# Side-chain substitutions in a minibinder against a Fusarium COQ10 protein

Our target is the coenzyme Q-binding protein COQ10 START domain-containing protein from the Fusarium oxysporum species complex.

Target sequence: MGQKASLVVEVEIDAPVEVVKLLFKDFPRFPEWSSWSIEPVVSSKKIDDLMPMEKMKVDVKDAKLTATLLVSNSFQIPQITFLTKYQRNDPDVFEWEGGLWPLVTGRHEFSWRASRKTPGGTTFTQRENWHGLIVFLWKPGWIIGRSAKRNFEGFSAEVKREAERRAAVL

Starting binder sequence: SEVFNAAVFLVVALVANVKNVSEELKKKTLKVLKKLQKGEKSVADEFVKVIELIAKEHKDSPKDKKKILVKGAKILAEAIKKAN

In silico complex, binder last:
Amino acid sequence: MGQKASLVVEVEIDAPVEVVKLLFKDFPRFPEWSSWSIEPVVSSKKIDDLMPMEKMKVDVKDAKLTATLLVSNSFQIPQITFLTKYQRNDPDVFEWEGGLWPLVTGRHEFSWRASRKTPGGTTFTQRENWHGLIVFLWKPGWIIGRSAKRNFEGFSAEVKREAERRAAVL
Amino acid sequence: SEVFNAAVFLVVALVANVKNVSEELKKKTLKVLKKLQKGEKSVADEFVKVIELIAKEHKDSPKDKKKILVKGAKILAEAIKKAN
């Protein structure tokens, strides 16, 4: 009953894995460098104290989607906050699951590993698998799918840029 | 509030996919979005109607996908009616 879609975005980062890992797990500092916001709902908890299935807030800005609607007719888009549930926080992987059953559910995985292509660097991979009744909207022929790809690519580029900046001053 | 957030997301994402939104559809869409943001359960039927109108404007989309979309909107509308 339902459809499946997936998206994988991978970047090479000229910075050590530890730099990338520490950058990613420091959620309170995301506003300094990222268009994404990732927060536990209970903000007093550290990432390593999260319980399985604990609720999280994820905000992802899509300036193109917002600007199109605002420009065309003063049509204002309410800010959309995704509520997700923490799944994994391993040394090399962070994962959440979110959405609304049975319409759409997505498992989003971030991983960082020593690069085979960039000596001393990191391969940073962002992966999501969607399933549900309306998942076709996440395929490339739909603006949601194109926006998701752009957003994932944007976040990965932000991680790369900030990690390389931090590594350069070590 | 997850149900209302999902409904807002669906309306926004779909209307953004329409090249030329009529003034009438813009008004109906904005009205539904405001009610959804406030958590007004009474919006449920109006929400389905707006999704149907937006889906009609997706002229290049296959009919089976539009039907699934409307079915999904109806499921979400029932959840809205039952939200606390």
């Amino acid at each position: 009953m339902g459809q499946k879609a997936s998206l994988v975005v991978e970047v090479e980062i000229d910075a050590p894995v530890e730099v990338v890992k520490l950058l990613f797990k420091d959620f309170p500092r995301f506003p300094e460098w990222s268009s994404w916001s990732i927060e536990p709902v209970v903000s007093s908890k550290k990432i390593d104290d999260l319980m399985p299935m604990e609720k999280m807030k994820v905000d992802v800005k899509d300036a193109k989607l917002t600007a199109t609607l605002l420009v065309s007719n003063s049509f204002q888009i309410p800010q959309i906050t995704f509520l997700t549930k923490y799944q994994r926080n391993d040394p090399d992987v962070f994962e959440w699951e979110g959405g609304l059953w049975p319409l759409v559910t997505g498992r989003h995985e971030f991983s960082w590993r020593a690069s085979r292509k960039t000596p001393g660097g990191t391969t940073f991979t962002q992966r999501e698998n969607w399933h549900g009744l309306i998942v076709f909207l996440w395929k490339p022929g739909w603006i949601i799918g194109r926006s998701a790809k752009r957003n994932f690519e944007g976040f990965s580029a932000e991680v790369k840029r900030e990690a390389e900046r931090r590594a350069a001053v070590l | 509030s997850e149900v209302f957030n999902a409904a807002v997301f669906l309306v926004v994402a779909l209307v953004a996919n329409v090249k030329n939104v009529s003034e009438e559809l813009k008004k109906k869409t904005l009205k539904v979005l405001k009610k959804l943001q406030k958590g007004e359960k009474s919006v449920a039927d109006e929400f389905v109607k707006v999704i149907e109108l937006i889906a009609k404007e997706h002229k290049d989309s296959p009919k089976d996908k539009k039907k699934i979309l409307v079915k999904g909107a109806k499921i979400l509308a029932e959840a809205i009616k039952k939200a606390n």

Nothing here rests on measurement; every structure and every effect on binding is a computed prediction.

## Leu10Pro

Consider Leu10Pro, in the binder's first helix. Relative to the template, meaning our best design so far and for now the starting one, predicted affinity is sharply lowered. Leu10 only grazes target Ile134 and Leu137, yet the mutant has no reliable bound position. Proline lacks the backbone NH that a helix needs, so the damage is probably to the helix itself. We keep leucine.

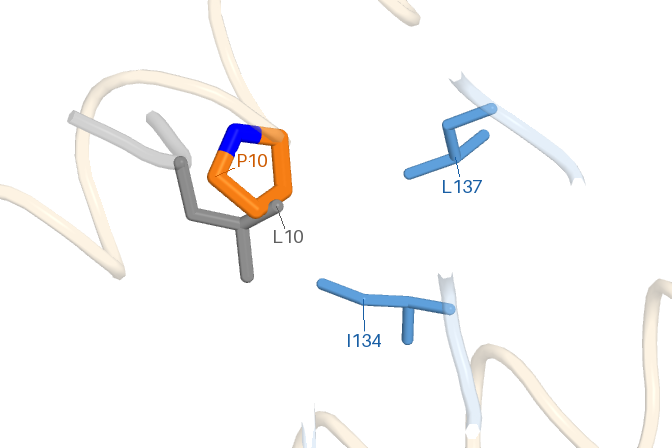
Leu10Pro, with the old side chain in gray, the new one in orange, and target Ile134 and Leu137 in blue. Throughout, dashed lines are the polar contacts of just the one model drawn; the text counts only contacts that most of the models share.

## Leu14Ser

Versus the template, Leu14Ser is predicted to bind worse. One turn further along the helix, Leu14 rests against target Leu137, and with serine the binder's placement becomes uncertain. A small polar side chain presumably cannot replace that hydrophobic contact, so leucine stays.

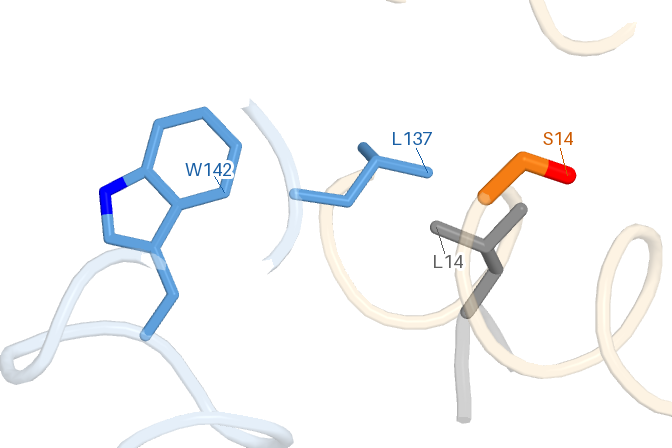
Leu14Ser beside target Leu137 and Trp142.

## Ala6Phe

When Ala6Phe enters the template, predicted binding improves greatly. Alanine, early in helix 1, reaches only target Leu100. Phenylalanine keeps that contact and extends to target Leu103, Val104, Ile134 and Trp138, while binder Lys71 picks up target Leu133. The ring seems to fill a hydrophobic hollow that a methyl group leaves mostly empty. This mutant becomes our template.

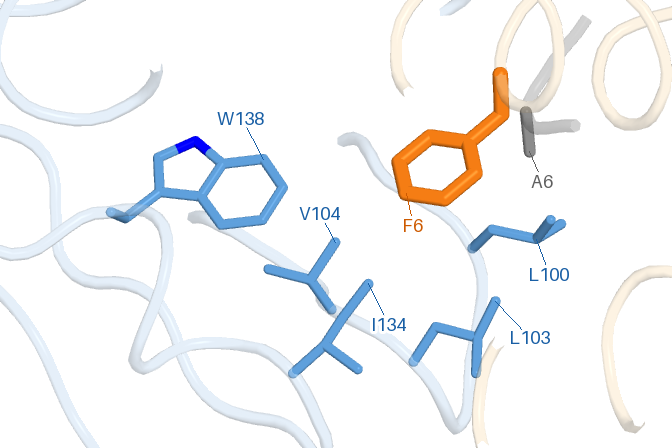
Ala6Phe among target Leu100, Leu103, Val104, Ile134 and Trp138.

## Leu76Tyr

In the predictions, Leu76Tyr appears to compromise binding severely. Leu76, on helix 4, sits against target Leu103, whereas tyrosine only brushes that residue and target Leu100.

The whole binder shifts. It gains some contacts, including a hydrogen bond from its Asn5 to the backbone of target Thr81, but its Phe6 loses target Leu103, Ile134 and Trp138. The likely reading is that the bulkier, more polar tyrosine fits poorly and pulls Phe6 out of place. We retain leucine.

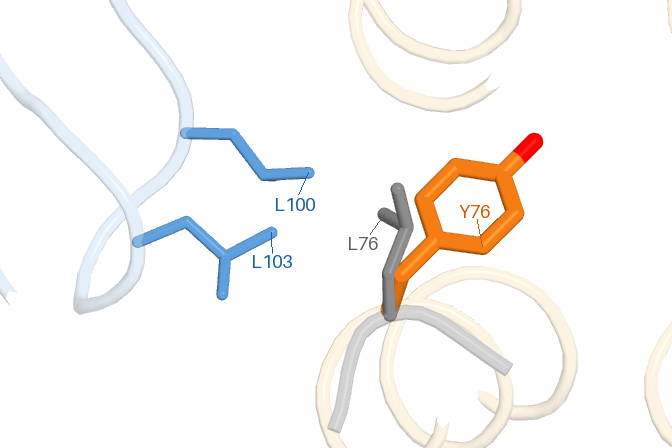
Leu76Tyr with target Leu100 and Leu103.

## Gln37Phe

Now consider Gln37Phe, on helix 2. Computed affinity falls far below the template's. Glutamine lies against target Phe75, so you might imagine two aromatic rings pairing up, but the mutant settles into no dependable arrangement. The contacts do not tell us why, and glutamine stays.

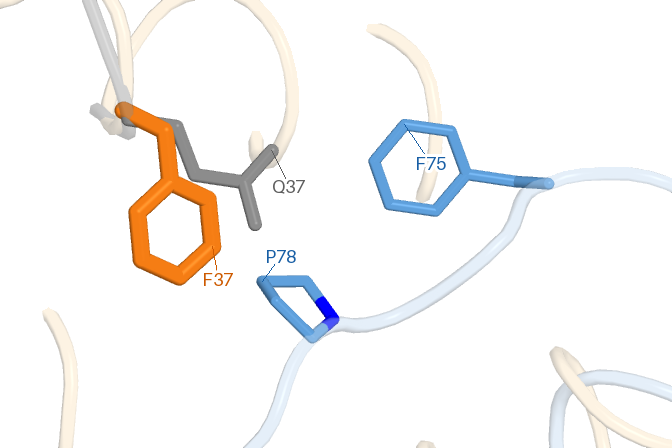
Gln37Phe, with the mutant laid onto the earlier design's pose, near target Phe75 and Pro78.

## Ala13Gln

Against the template, Ala13Gln is expected to bind better. Both side chains meet target Ile144 from helix 1. Elsewhere, binder Val15 and Lys26 take up contact with target Phe75 as binder Leu33 lets go of it. Glutamine offers more reach and a polar tip while preserving the packing, which may help, although these contact changes do not settle the cause. We carry Gln13 forward.

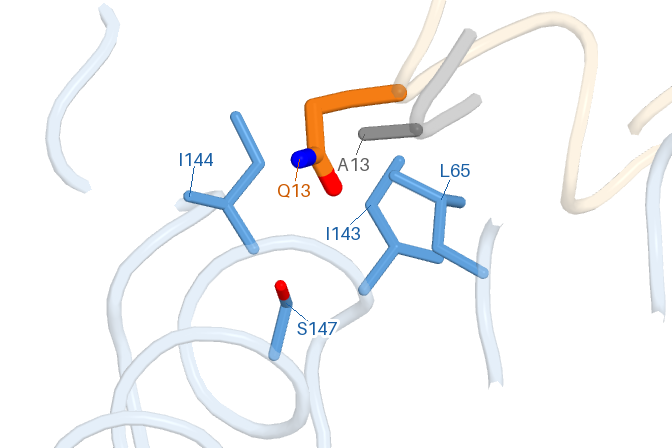
Ala13Gln with target Leu65, Ile143, Ile144 and Ser147.

## Ser61Met

When we introduce Ser61Met, modelled binding improves. Serine, in a binder loop, has no lasting partner on the target, but methionine reaches target Trp142. Its flexible, sulfur-containing side chain suits an aromatic face, a plausible source of the gain.

Other contacts rearrange too: binder His58 gains target Ile143, binder Phe6 loses target Trp138, and binder Leu33 replaces Val15 and Lys26 against target Phe75. The template now carries Phe6, Gln13 and Met61.

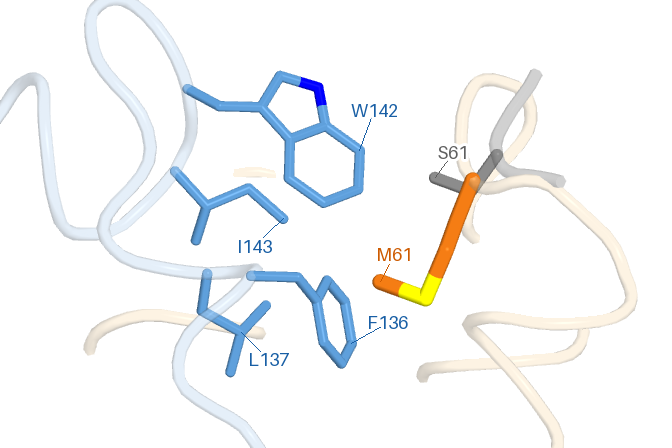
Ser61Met near target Phe136, Leu137, Trp142 and Ile143.

## Val21His

By the calculation, Val21His appears to be neutral. In the loop after helix 1, valine contacts target Asn73, and histidine contacts neighboring Ser72 instead. Binder Met61 also gains target Phe136. Trading one polar neighbor for another seems to offer little, so the template stands.

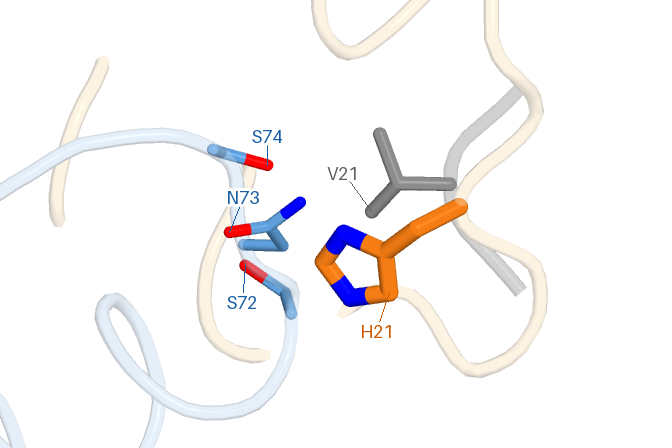
Val21His beside target Ser72, Asn73 and Ser74.

## Leu69Phe

Take Leu69Phe, on the binder's fourth helix. Relative to the template, predicted affinity is lowered. Leucine only skims target Ile134, Phe136 and Leu137, and phenylalanine makes firmer contact with Phe136. However, binder Leu10 loses target Ile134, and binder Leu14 loses target Ile143. The ring may win its contact at the expense of helix 1, and we keep leucine.

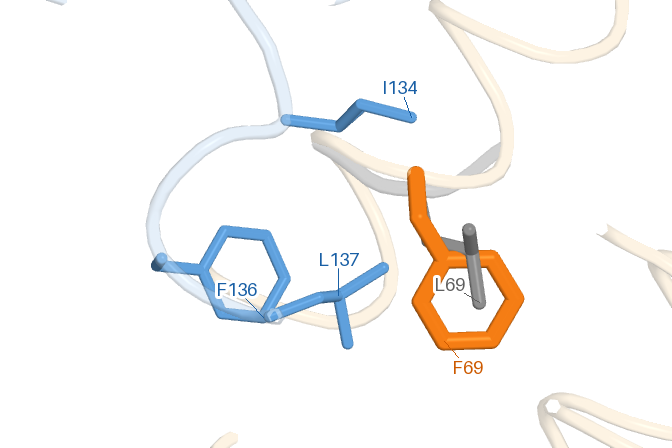
Binder Leu69Phe with target Ile134, Phe136 and Leu137.

## Val21Pro

Versus the template, Val21Pro is predicted to bind about equally well. Valine's packing against target Asn73 gives way to a light touch on target Ser72 and Asn73. This loop apparently tolerates proline, and its contact seems to contribute little. Valine remains.

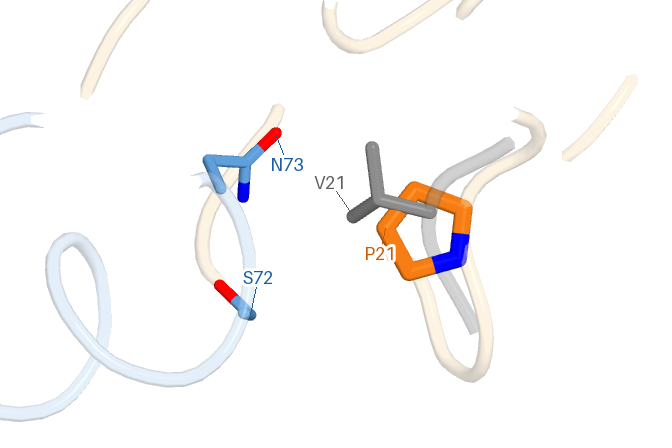
Val21Pro next to target Ser72 and Asn73.

## Leu14Arg

When Leu14Arg goes into the template, computed binding declines steeply. Leu14 now nestles against target Leu137 and Ile143, while the arginine mutant yields no trustworthy complex. Burying a charge among those hydrophobic side chains is probably costly. Together with the serine mutant, this suggests that the position needs a nonpolar residue, and leucine stays.

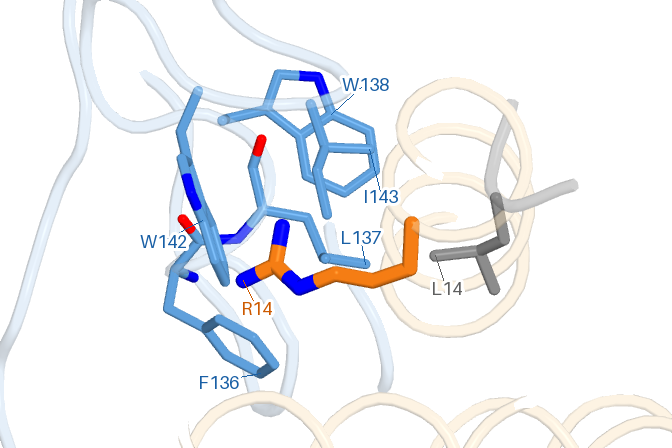
Leu14Arg, with the mutant laid onto the earlier design's pose, among target Phe136, Leu137, Trp138, Trp142 and Ile143.

## Asn5Tyr

In the modelling, Asn5Tyr appears to make little difference to binding. Asparagine, on helix 1, makes only glancing contact with target Thr81 and Leu83, and tyrosine lies properly against both. Binder Val12 gains target Ile80, and binder Val15 and Lys26 replace Leu33 at target Phe75. So added contacts need not bring a predicted benefit, and we leave the template alone.

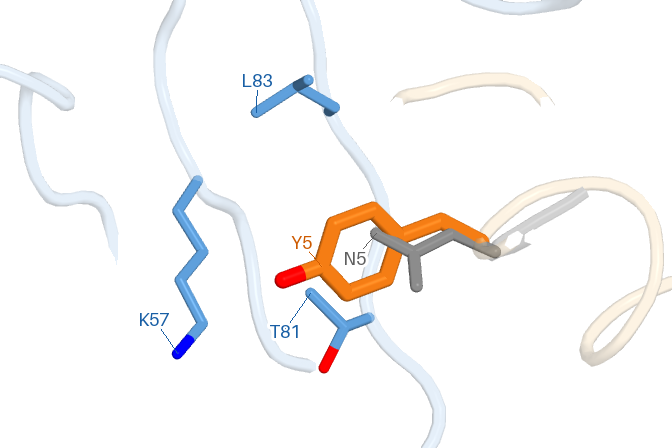
Asn5Tyr with target Lys57, Thr81 and Leu83.

## Val15Gln

Consider Val15Gln, also on helix 1. Predicted affinity is neither appreciably raised nor lowered. Valine sits loosely near target Leu69, Asn73 and Phe75, whereas glutamine packs against Asn73 and hydrogen-bonds to it. Meanwhile, binder Val12, Val21 and Thr29 lose target Leu65, Asn73 and Phe75, respectively. The gains and losses may cancel, and we keep valine.

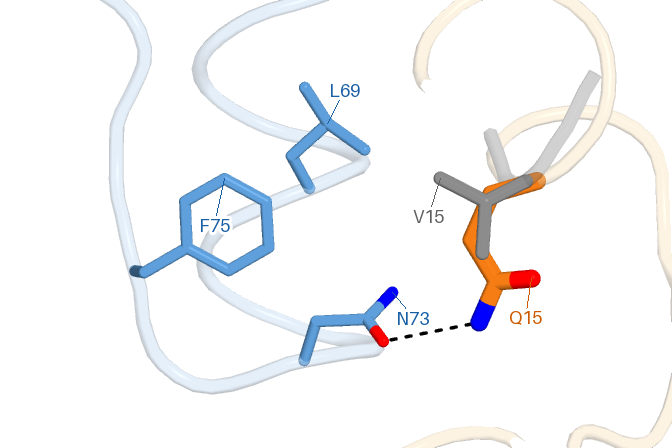
Val15Gln near target Leu69, Asn73 and Phe75.

## Glu2Asp

Compared with the template, Glu2Asp is expected to bind about as well. At the start of helix 1, glutamate leans on target Leu100. Aspartate instead meets target Leu83 and forms a salt bridge with target Lys55, while binder Leu30 loses target Phe75. Competition from water may limit what that charge pair is worth. Glutamate stays.

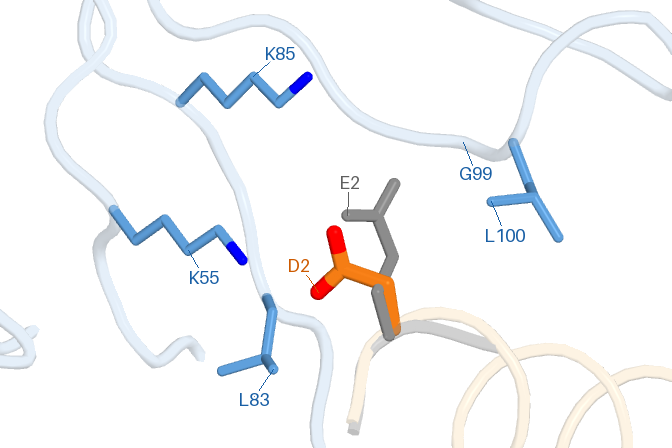
Glu2Asp with target Lys55, Leu83, Lys85, Gly99 and Leu100.

## Pro62Val

When Pro62Val is introduced, predicted binding declines sharply. This loop proline has no consistent target contact, and valine scarcely reaches target Trp142. Binder Phe6 regains target Trp138, but binder Glu2 loses target Leu100, and binder Val21 and Lys26 lose target Asn73. Such distant changes suggest that proline helps hold the binder's shape, so it remains in the template with a plausible structural role.

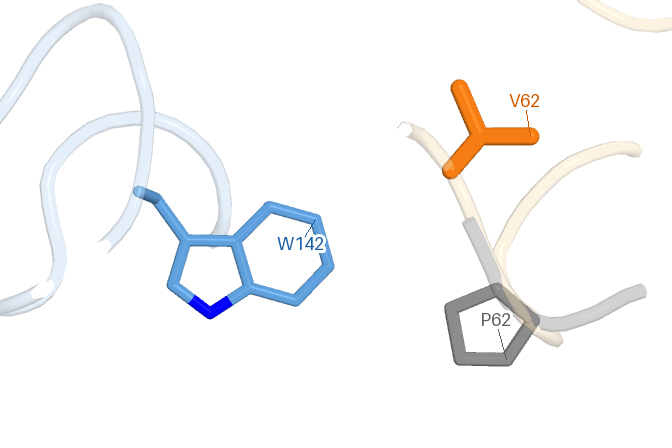
Pro62Val, with the old binder laid onto the new pose, beside target Trp142.

## Gln13Pro

According to the predictions, Gln13Pro appears to compromise binding. In the current template, Gln13 contacts target Ile144 and hydrogen-bonds to target Ser147. Proline keeps the packing but loses the bond. Binder Ala16 also loses target Leu69, and binder Val21 and Lys26 lose target Asn73, though binder Gln37 gains target Phe75. Both the missing bond and strain in helix 1 could contribute. We keep glutamine.

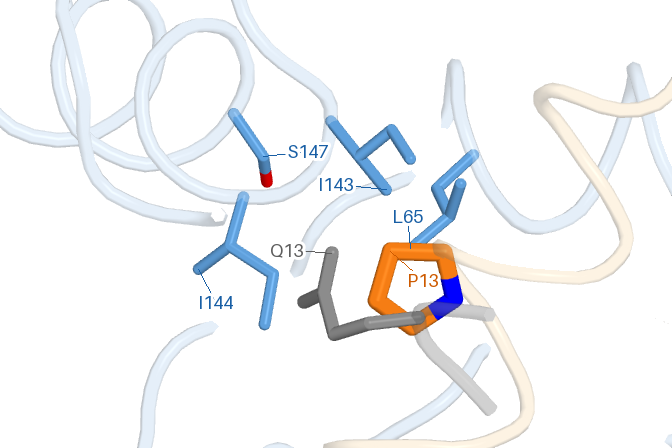
Gln13Pro with target Leu65, Ile143, Ile144 and Ser147.

## Ala6Phe, Ala13Gln and Ser61Met together

The best design of the series combines Ala6Phe, Ala13Gln and Ser61Met. It is predicted to bind far better than the starting binder, and its interface is modelled with confidence.

Final binder sequence: SEVFNFAVFLVVQLVANVKNVSEELKKKTLKVLKKLQKGEKSVADEFVKVIELIAKEHKDMPKDKKKILVKGAKILAEAIKKAN

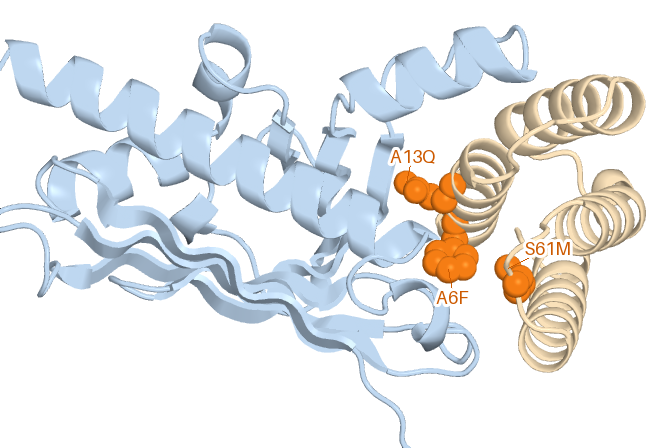
The whole final complex, with the target in pale blue, the binder in pale orange, and the side chains from Ala6Phe, Ala13Gln and Ser61Met as orange spheres.

So what does this target want? The predictions favor an intact first helix with a largely hydrophobic face. That means an aromatic ring at binder position 6 against target Leu100, Leu103, Val104 and Ile134, and leucine at position 14 against target Leu137 and Ile143. At position 13 they favor glutamine, which can both pack and reach target Ser147. Binder Phe9 and Val12 extend this face, although no mutant tests them.

Around that helix, the predictions favor binder Met61 against target Trp142 and binder Leu76 against target Leu103, with Pro62 preserved in the binder's loop. Helix 2 covers target Phe75 through Thr29, Leu30 and Leu33, which are also untested. The substitutions tried at binder positions 2, 5, 15 and 21 change little, even when they add a hydrogen bond or a salt bridge.

What the predictions disfavor in the binder is proline at helical positions 10 and 13, a small polar or charged residue at 14, and the aromatic replacements tried at 37, 69 and 76. Extra bulk seems to pay only where the target has room for it and the main contacts can stay in place.